Mutating a nanobody against ribonuclease P protein

The target is the ribonuclease P protein component from Chloroflexota: MGLPRPLRLTNTHDFARIRAQGRTERGRLLLVNVAPNGLQANRYGIVTSKRLGGAVVRNRVRRLLREAIRAEDAALQRGWDVVIVAHPAAAGLPLVDLHGAYRTLIEQAGLLHDEDDSRGL

The starting binder is a nanobody, numbered sequentially along its chain: EVQLVESGGGLVQPGGSLTLSCAASGSISRFDVVAWYRQAPGKKRELVAGITKGGKTFYMDSVKGRFTISRDNAKNSVYLQMNSLRAEDTAVYYCAAFSEDDPYLETYWGQGTLVTVSS

Modelled complex:
């Protein structure tokens, strides 16, 4: 038995709810839509459209975005649903570009922890 | 090109019923989800109900048991039956169609239909 998987957005109701009440930050490569979820955890969804490319291209972008999500998860405030949409311009780009685009958008959305709060120990 | 047209809104007494329709100019079978949203004056838009291509339905808590969403692919239409209406249901109701694969890049919205619940 492996470690528990990170929480993921998997049901249509959550995507539809976030679409109605969420905040959207847009960039050239990615878009993020974020909404409070009332939980003590974050949940992540990744959208790759057919315009991004074929299945191989979409799966690669999805894998790279999961790596970026994992890398930033500890730096985010808890209690957020986060949907990441990859624009066609993201196809073929390396992890560093997608990660940087993701980091910028979650920062713009105000989801990063305040560094001073973590030092209040 | 797909256009969505809502109809069926109007003035109704508390406890009354209305049926809203969302008619598509093209095939709605290309969309994974068709959903109803509403927006009351001065409030944020909220999800009301939705139906998937496979026929699964979902509802916001406050309308569960009172509202029913249904779909007729032959007529390219989605319906919202609203029963036991309350003043809090007063809003402009919007139909939207989108793909779960691409919910923010390929979405179509109707113009809205007003529902007023008042004695």
């Amino acid at each position: 038995m492996g470690l528990p998987r990170p929480l993921r957005l998997t049901n249509t109701h959550d995507f539809a709810r976030i679409r109605a009440q969420g905040r959207t930050e847009r960039g050239r490569l990615l878009l993020v839509n974020v909404a409070p979820n009332g939980l003590q955890a974050n949940r992540y969804g990744i959208v790759t459209s057919k315009r991004l490319g074929g299945a191989v291209v979409r799966n690669r972008v999805r894998r790279l975005l999961r790596e970026a999500i994992r890398a930033e998860d500890a730096a985010l405030q808890r209690g957020w649903d986060v949907v990441i949409v990859a624009h066609p311009a993201a196809a073929g780009l390396p992890l560093v570009d997608l990660h940087g685009a993701y980091r910028t958008l979650i920062e713009q959305a105000g989801l990063l922890h305040d560094e001073d709060d973590s030092r209040g120990l | 090109e797909v256009q969505l047209v809502e109809s069926g809104g109007g003035l109704v007494q508390p406890g009354g019923s209305l049926t809203l329709s969302c008619a598509a100019s093209g095939s709605i079978s290309r969309f994974d989800v068709v959903a109803w949203y509403r927006q009351a004056p001065g409030k944020k838009r909220e999800l009301v109900a939705g139906i998937t291509k496979g026929g699964k339905t979902f509802y916001m808590d406050s309308v569960k048991g009172r509202f029913t969403i249904s779909r007729d692919n032959a007529k390219n239409s989605v319906y919202l039956q609203m029963n036991s209406l309350r003043a809090e249901d007063t809003a402009v109701y919007y139909c939207a169609a989108f793909s779960e694969d691409d919910p923010y890049l390929e979405t179509y919205w109707g113009q809205g239909t007003l529902v007023t619940v008042s004695s």

All structures here are computed, so every effect on binding is a prediction rather than a measurement.

Q: Does Phe58Leu make the nanobody less effective at binding the target?

A: Yes, it is predicted to be far less effective. In CDR2, Phe58 rests against the target's helical residues Thr12, His13 and Ala16. With leucine the binder has no reliable placement, suggesting that this patch needs the broad ring. The starting design remains the template for further mutations.

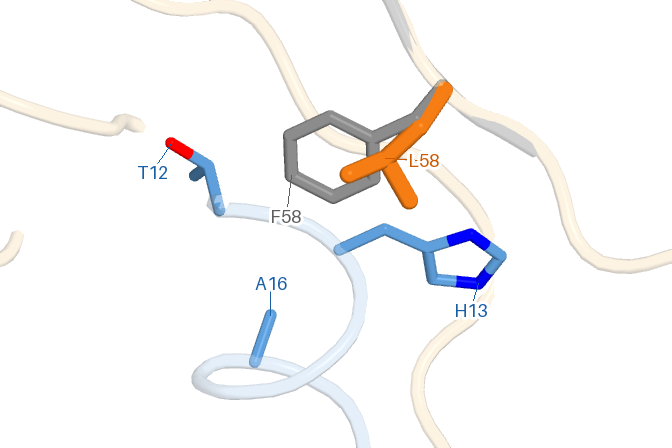
Phe58Leu overlaid on the earlier pose, with the old side chain gray, the new one orange, and target Thr12, His13 and Ala16 blue. These views use one predicted model apiece and draw its polar contacts as dashes; some don't hold up in repeat predictions, and the text doesn't count them.

Q: Where does Tyr59Val stand relative to the template?

A: Behind it in predicted binding. Tyr59 in CDR2 only grazes target His13, yet valine leaves the binding pose uncertain. So faint a contact does not explain the loss.

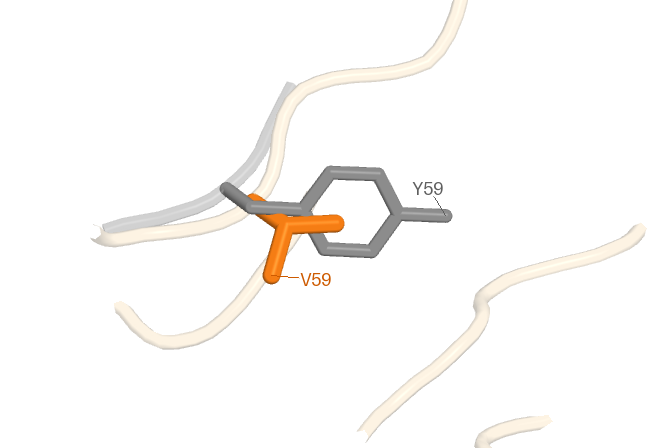
Tyr59Val, with no target residue near enough to draw.

Q: Does Glu106Pro tend to improve or spoil binding?

A: It is predicted to spoil it badly. Glu106 in CDR3 forms a salt bridge with target Arg51. Proline removes the charge and constrains the backbone, either of which might explain why this candidate finds no convincing fit.

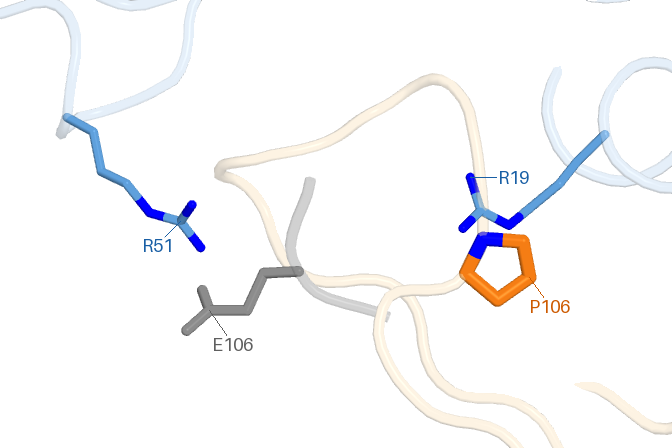
Glu106Pro overlaid on the earlier pose, near target Arg19 and Arg51.

Q: Which bin does Tyr104Arg belong in: stronger binder, weaker binder or no change?

A: Stronger binder, by prediction, and it becomes the template. Tyr104 in CDR3 lies against target Arg19, Leu31, Asn33 and Val85 and hydrogen-bonds to Asn33. Arginine trades these for a backbone hydrogen bond to target Arg26. Elsewhere, binder Tyr37 and Lys44 gain contacts with target Arg19 and Gln21 respectively, and binder Ser99 gains a backbone hydrogen bond to Arg19. The benefit may come from this wider resettling.

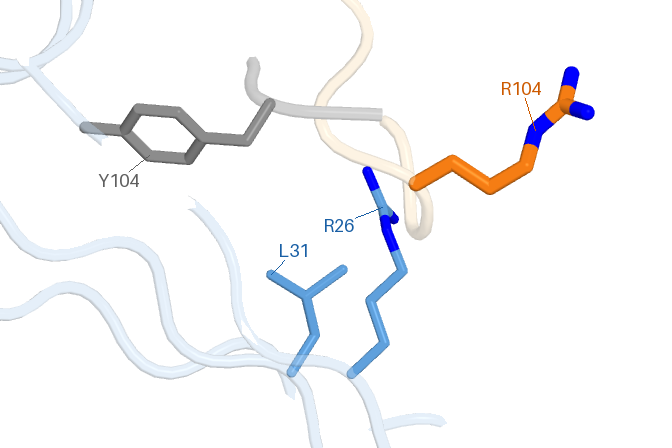
Tyr104Arg near target Arg26 and Leu31, with the old binder overlaid on the new pose.

Q: Is Phe98Leu deleterious to binding?

A: Yes, severely so in the prediction. Phe98 in CDR3 presses against target Ala16 and Arg19, whereas the leucine candidate cannot be placed with confidence. A flat aromatic face probably suits the small alanine and the long arginine side chain.

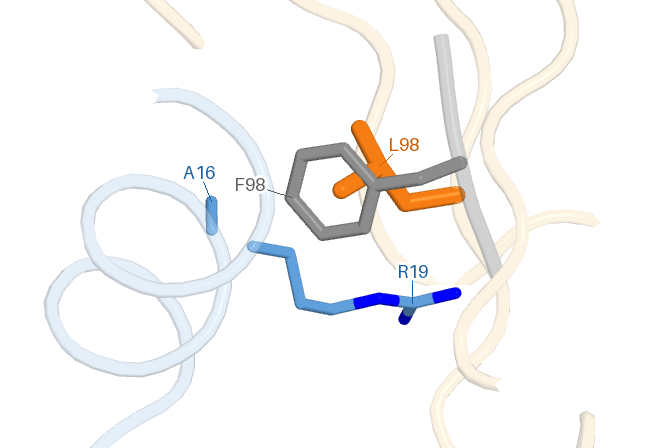
Phe98Leu beside target Ala16 and Arg19.

Q: Does Val34Met + Glu100Leu render the binder less effective?

A: No, it is predicted to be more effective, and both mutations join the template. Position 34 in CDR1 makes no lasting target contact with either side chain. In CDR3, Glu100 touches and hydrogen-bonds to target Thr12; leucine loses the bond but contacts both Thr12 and target Phe15. Added hydrophobic contact is a plausible reason, though neither mutation can be credited alone.

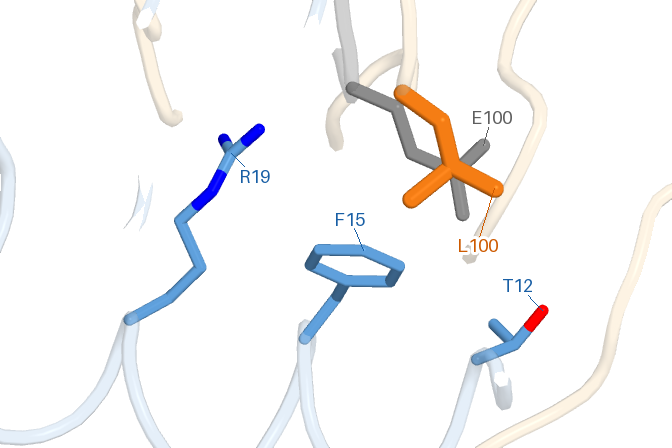
Glu100Leu beside target Thr12, Phe15 and Arg19.

Q: Where does Ser99Leu stand against the template?

A: About level in predicted binding, so serine stays. Both versions of this CDR3 residue make a backbone hydrogen bond to target Arg19, which may be why the side chain matters little.

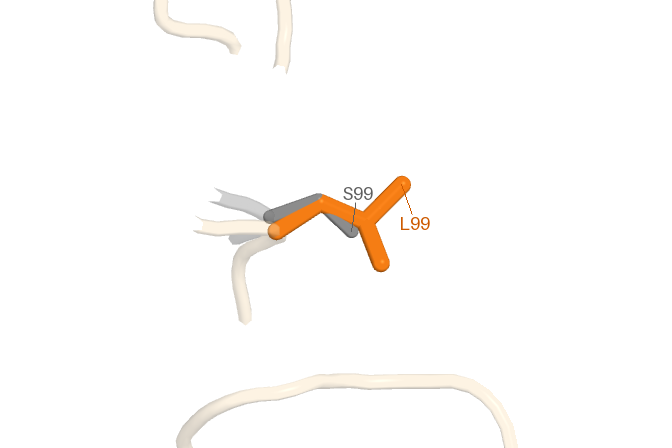
Ser99Leu, with no target residue close enough to show.

Q: Is Asp102Leu likely to improve binding or spoil it?

A: It is expected to spoil it. Asp102 in CDR3 brushes target Val85, while leucine brushes target Leu31. Binder Arg104 also loses its backbone hydrogen bond to target Arg26, so the cost may lie in a shifted loop.

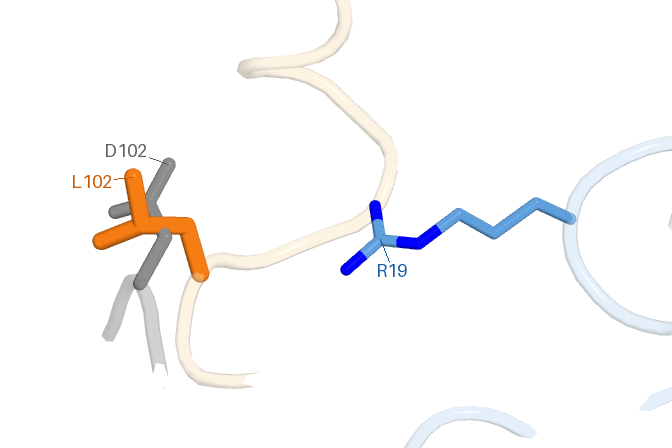
Asp102Leu near target Arg19, with the old binder overlaid on the new pose.

Q: How would you sort Phe58Tyr + Asp101His: stronger, weaker or unchanged?

A: Far weaker, as modelled. Tyrosine adds a hydroxyl to the ring that covers target Thr12, His13 and Ala16. Histidine replaces a CDR3 aspartate that lightly touches target Val47 and Ser49. No dependable pose emerges, and the blame cannot be divided between the mutations.

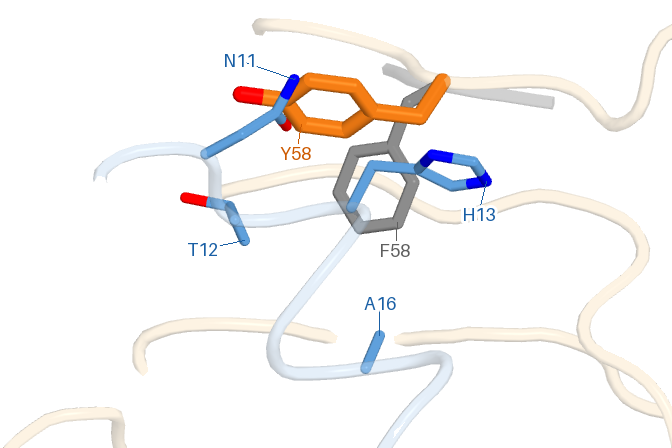
Phe58Tyr beside target Asn11, Thr12, His13 and Ala16.

Q: Is Leu100Ala deleterious to binding?

A: Yes, it is predicted to be deleterious. Leucine sits against target Thr12 and Phe15, while alanine only skims target Phe15, Arg19 and Val47. This isolates position 100 and suggests that it needs enough nonpolar bulk to reach the helix.

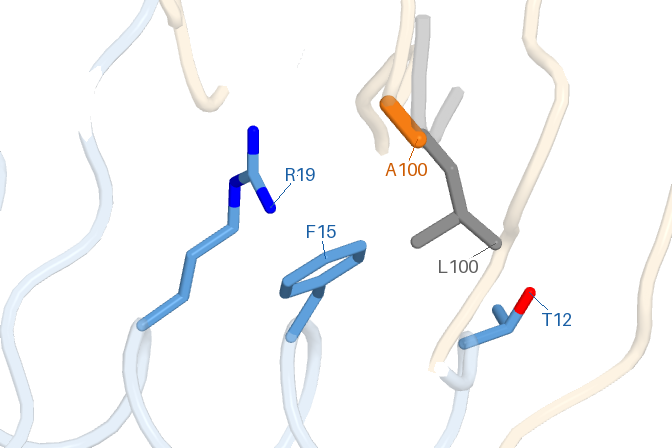
Leu100Ala beside target Thr12, Phe15 and Arg19.

Q: Does Phe98Met make the binder less effective?

A: Yes, far less effective in the model. Methionine still meets target Ala16 and Arg19, but binder Lys44 loses contact with target Gln21. A flexible chain apparently cannot replace the rigid ring, even when it reaches the same partners.

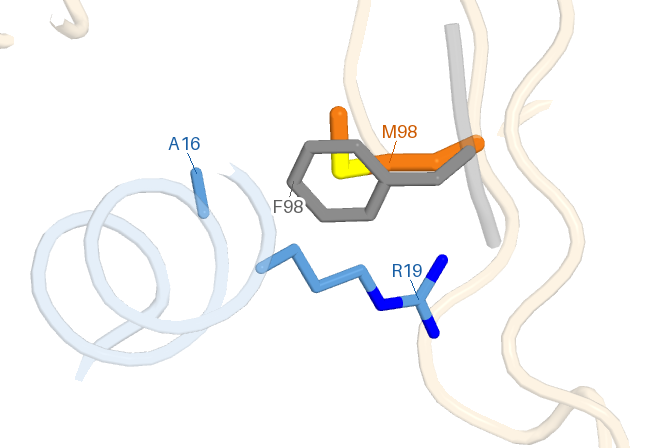
Phe98Met beside target Ala16 and Arg19.

Q: Where does Asp101Glu fall relative to the template?

A: Roughly level in computed binding, and aspartate is kept. The longer side chain retains the charge and the glancing contacts with target Val47 and Ser49, adding only a faint one with target Thr48.

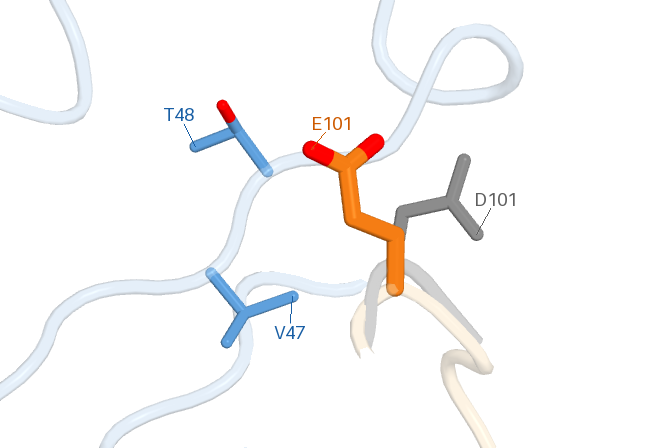
Asp101Glu beside target Val47 and Thr48.

Q: Does Leu100Phe + Arg104Phe tend to improve or spoil binding?

A: It is predicted to spoil it. Position 100 still contacts target Thr12 and Phe15, and position 104 keeps its backbone hydrogen bond to target Arg26. These contacts reveal neither the cause nor which mutation is responsible.

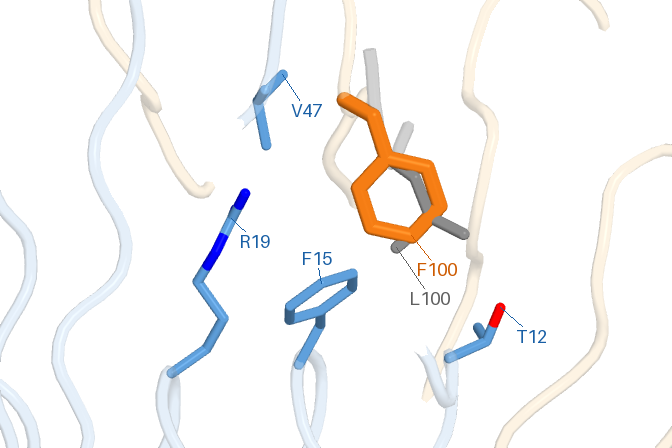
Leu100Phe among target Thr12, Phe15, Arg19 and Val47.

Q: Which bin fits Arg104Tyr: stronger binder, weaker binder or no change?

A: Essentially no predicted change, so arginine stays. Tyrosine keeps the backbone hydrogen bond to target Arg26 and leans on target His87, with which binder Pro103 gains a backbone hydrogen bond. These additions bring no clear benefit, yet arginine's earlier advantage has gone, suggesting that it depends on the surrounding sequence.

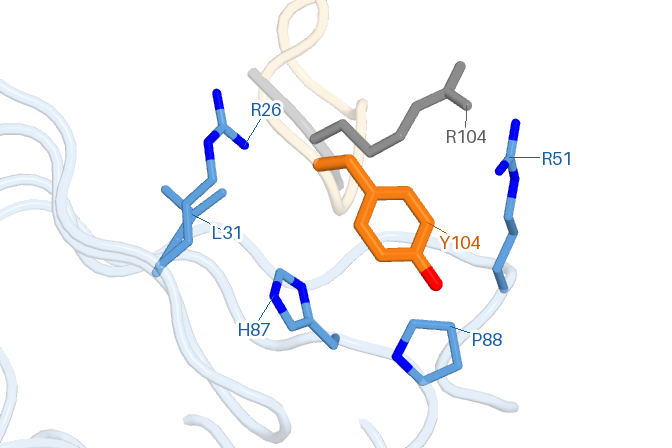
Arg104Tyr among target Arg26, Leu31, Arg51, His87 and Pro88.

Q: Is Phe98Arg deleterious to binding?

A: Yes, the predicted harm is large. The ring against target Ala16 and Arg19 is lost, and the binder's placement becomes unreliable. Repulsion from Arg19 may contribute, but uncharged leucine and methionine also fare very poorly, pointing to the missing ring as the shared cause.

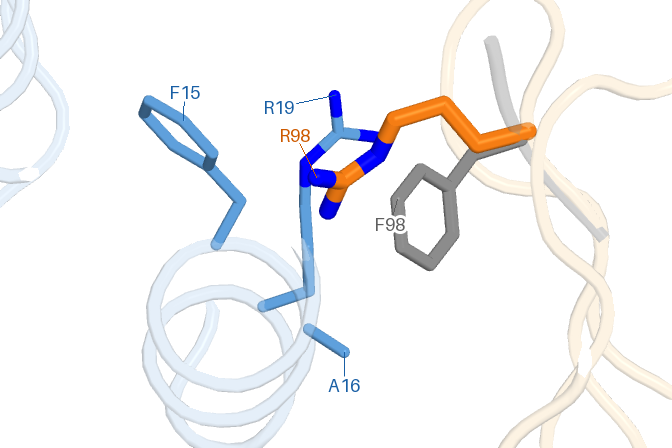
Phe98Arg overlaid on the earlier pose, near target Phe15, Ala16 and Arg19.

Q: Does Leu105Gly render the binder less effective?

A: No, it is predicted to be more effective, and it becomes the template. Leu105 in CDR3 nestles against target Arg19, Leu31, Asn33 and Val85. Glycine merely grazes target Arg19, Thr24, Arg26 and Leu31, and binder Ser99 loses its backbone hydrogen bond to Arg19. Those losses do not explain the gain; perhaps the small, flexible glycine lets the loop settle more comfortably.

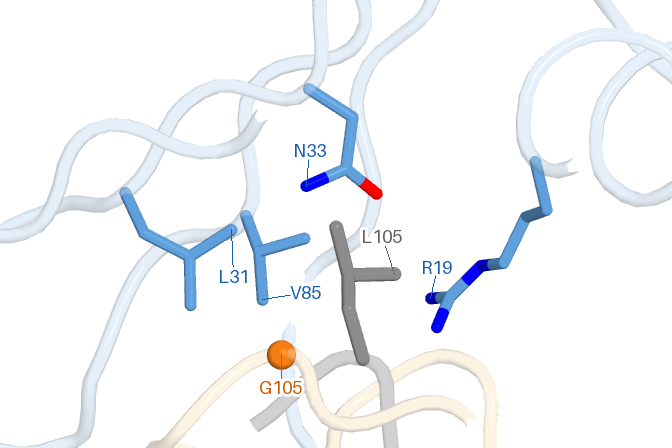
Leu105Gly beside target Arg19, Leu31, Asn33 and Val85.

The best design carries Val34Met + Glu100Leu + Tyr104Arg + Leu105Gly. It is predicted to bind far better than the starting nanobody, with a confidently modelled interface.

Its sequence is: EVQLVESGGGLVQPGGSLTLSCAASGSISRFDVMAWYRQAPGKKRELVAGITKGGKTFYMDSVKGRFTISRDNAKNSVYLQMNSLRAEDTAVYYCAAFSLDDPRGETYWGQGTLVTVSS

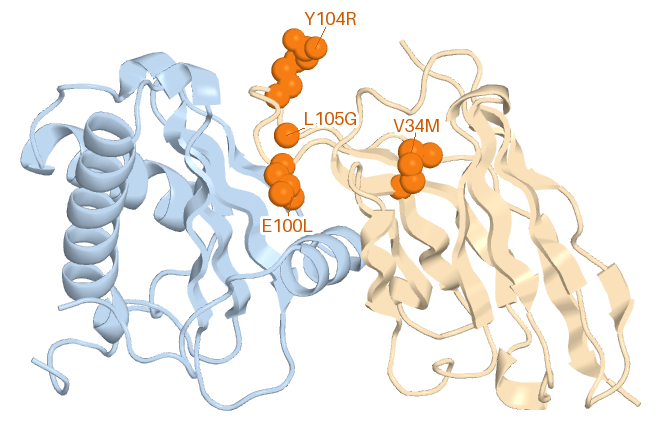
The final complex, with the target pale blue, the binder pale orange and the mutated side chains as orange spheres.

For this target, the predictions favor covering the helix from Thr12 to Gln21 with aromatic and nonpolar side chains. Binder Phe58 covers target Thr12, His13 and Ala16, binder Phe98 meets target Ala16 and Arg19, and a medium-sized leucine at binder position 100 reaches target Phe15. The binder's framework residues Tyr37, Lys44, Arg45 and Leu47 hold the same helix, with Tyr37 and Arg45 supplying hydrogen bonds.

Polar contacts from CDR3 complete the modelled interface: binder Asp101 hydrogen-bonds to target Ser49, binder Arg104 to target Arg26, and binder Glu106 and Thr107 to target Arg19. The bonds at 104 and 106 involve the backbone. Glycine is favored over leucine at binder position 105, while leucine at 99, glutamate at 101 and tyrosine at 104 are each about neutral in the template that precedes it.

The predictions argue against removing the binder's rings at 58, 59 or 98, shrinking 100 to alanine, or placing leucine at 102 or proline at 106. They also disfavor the pairs Phe58Tyr + Asp101His and Leu100Phe + Arg104Phe.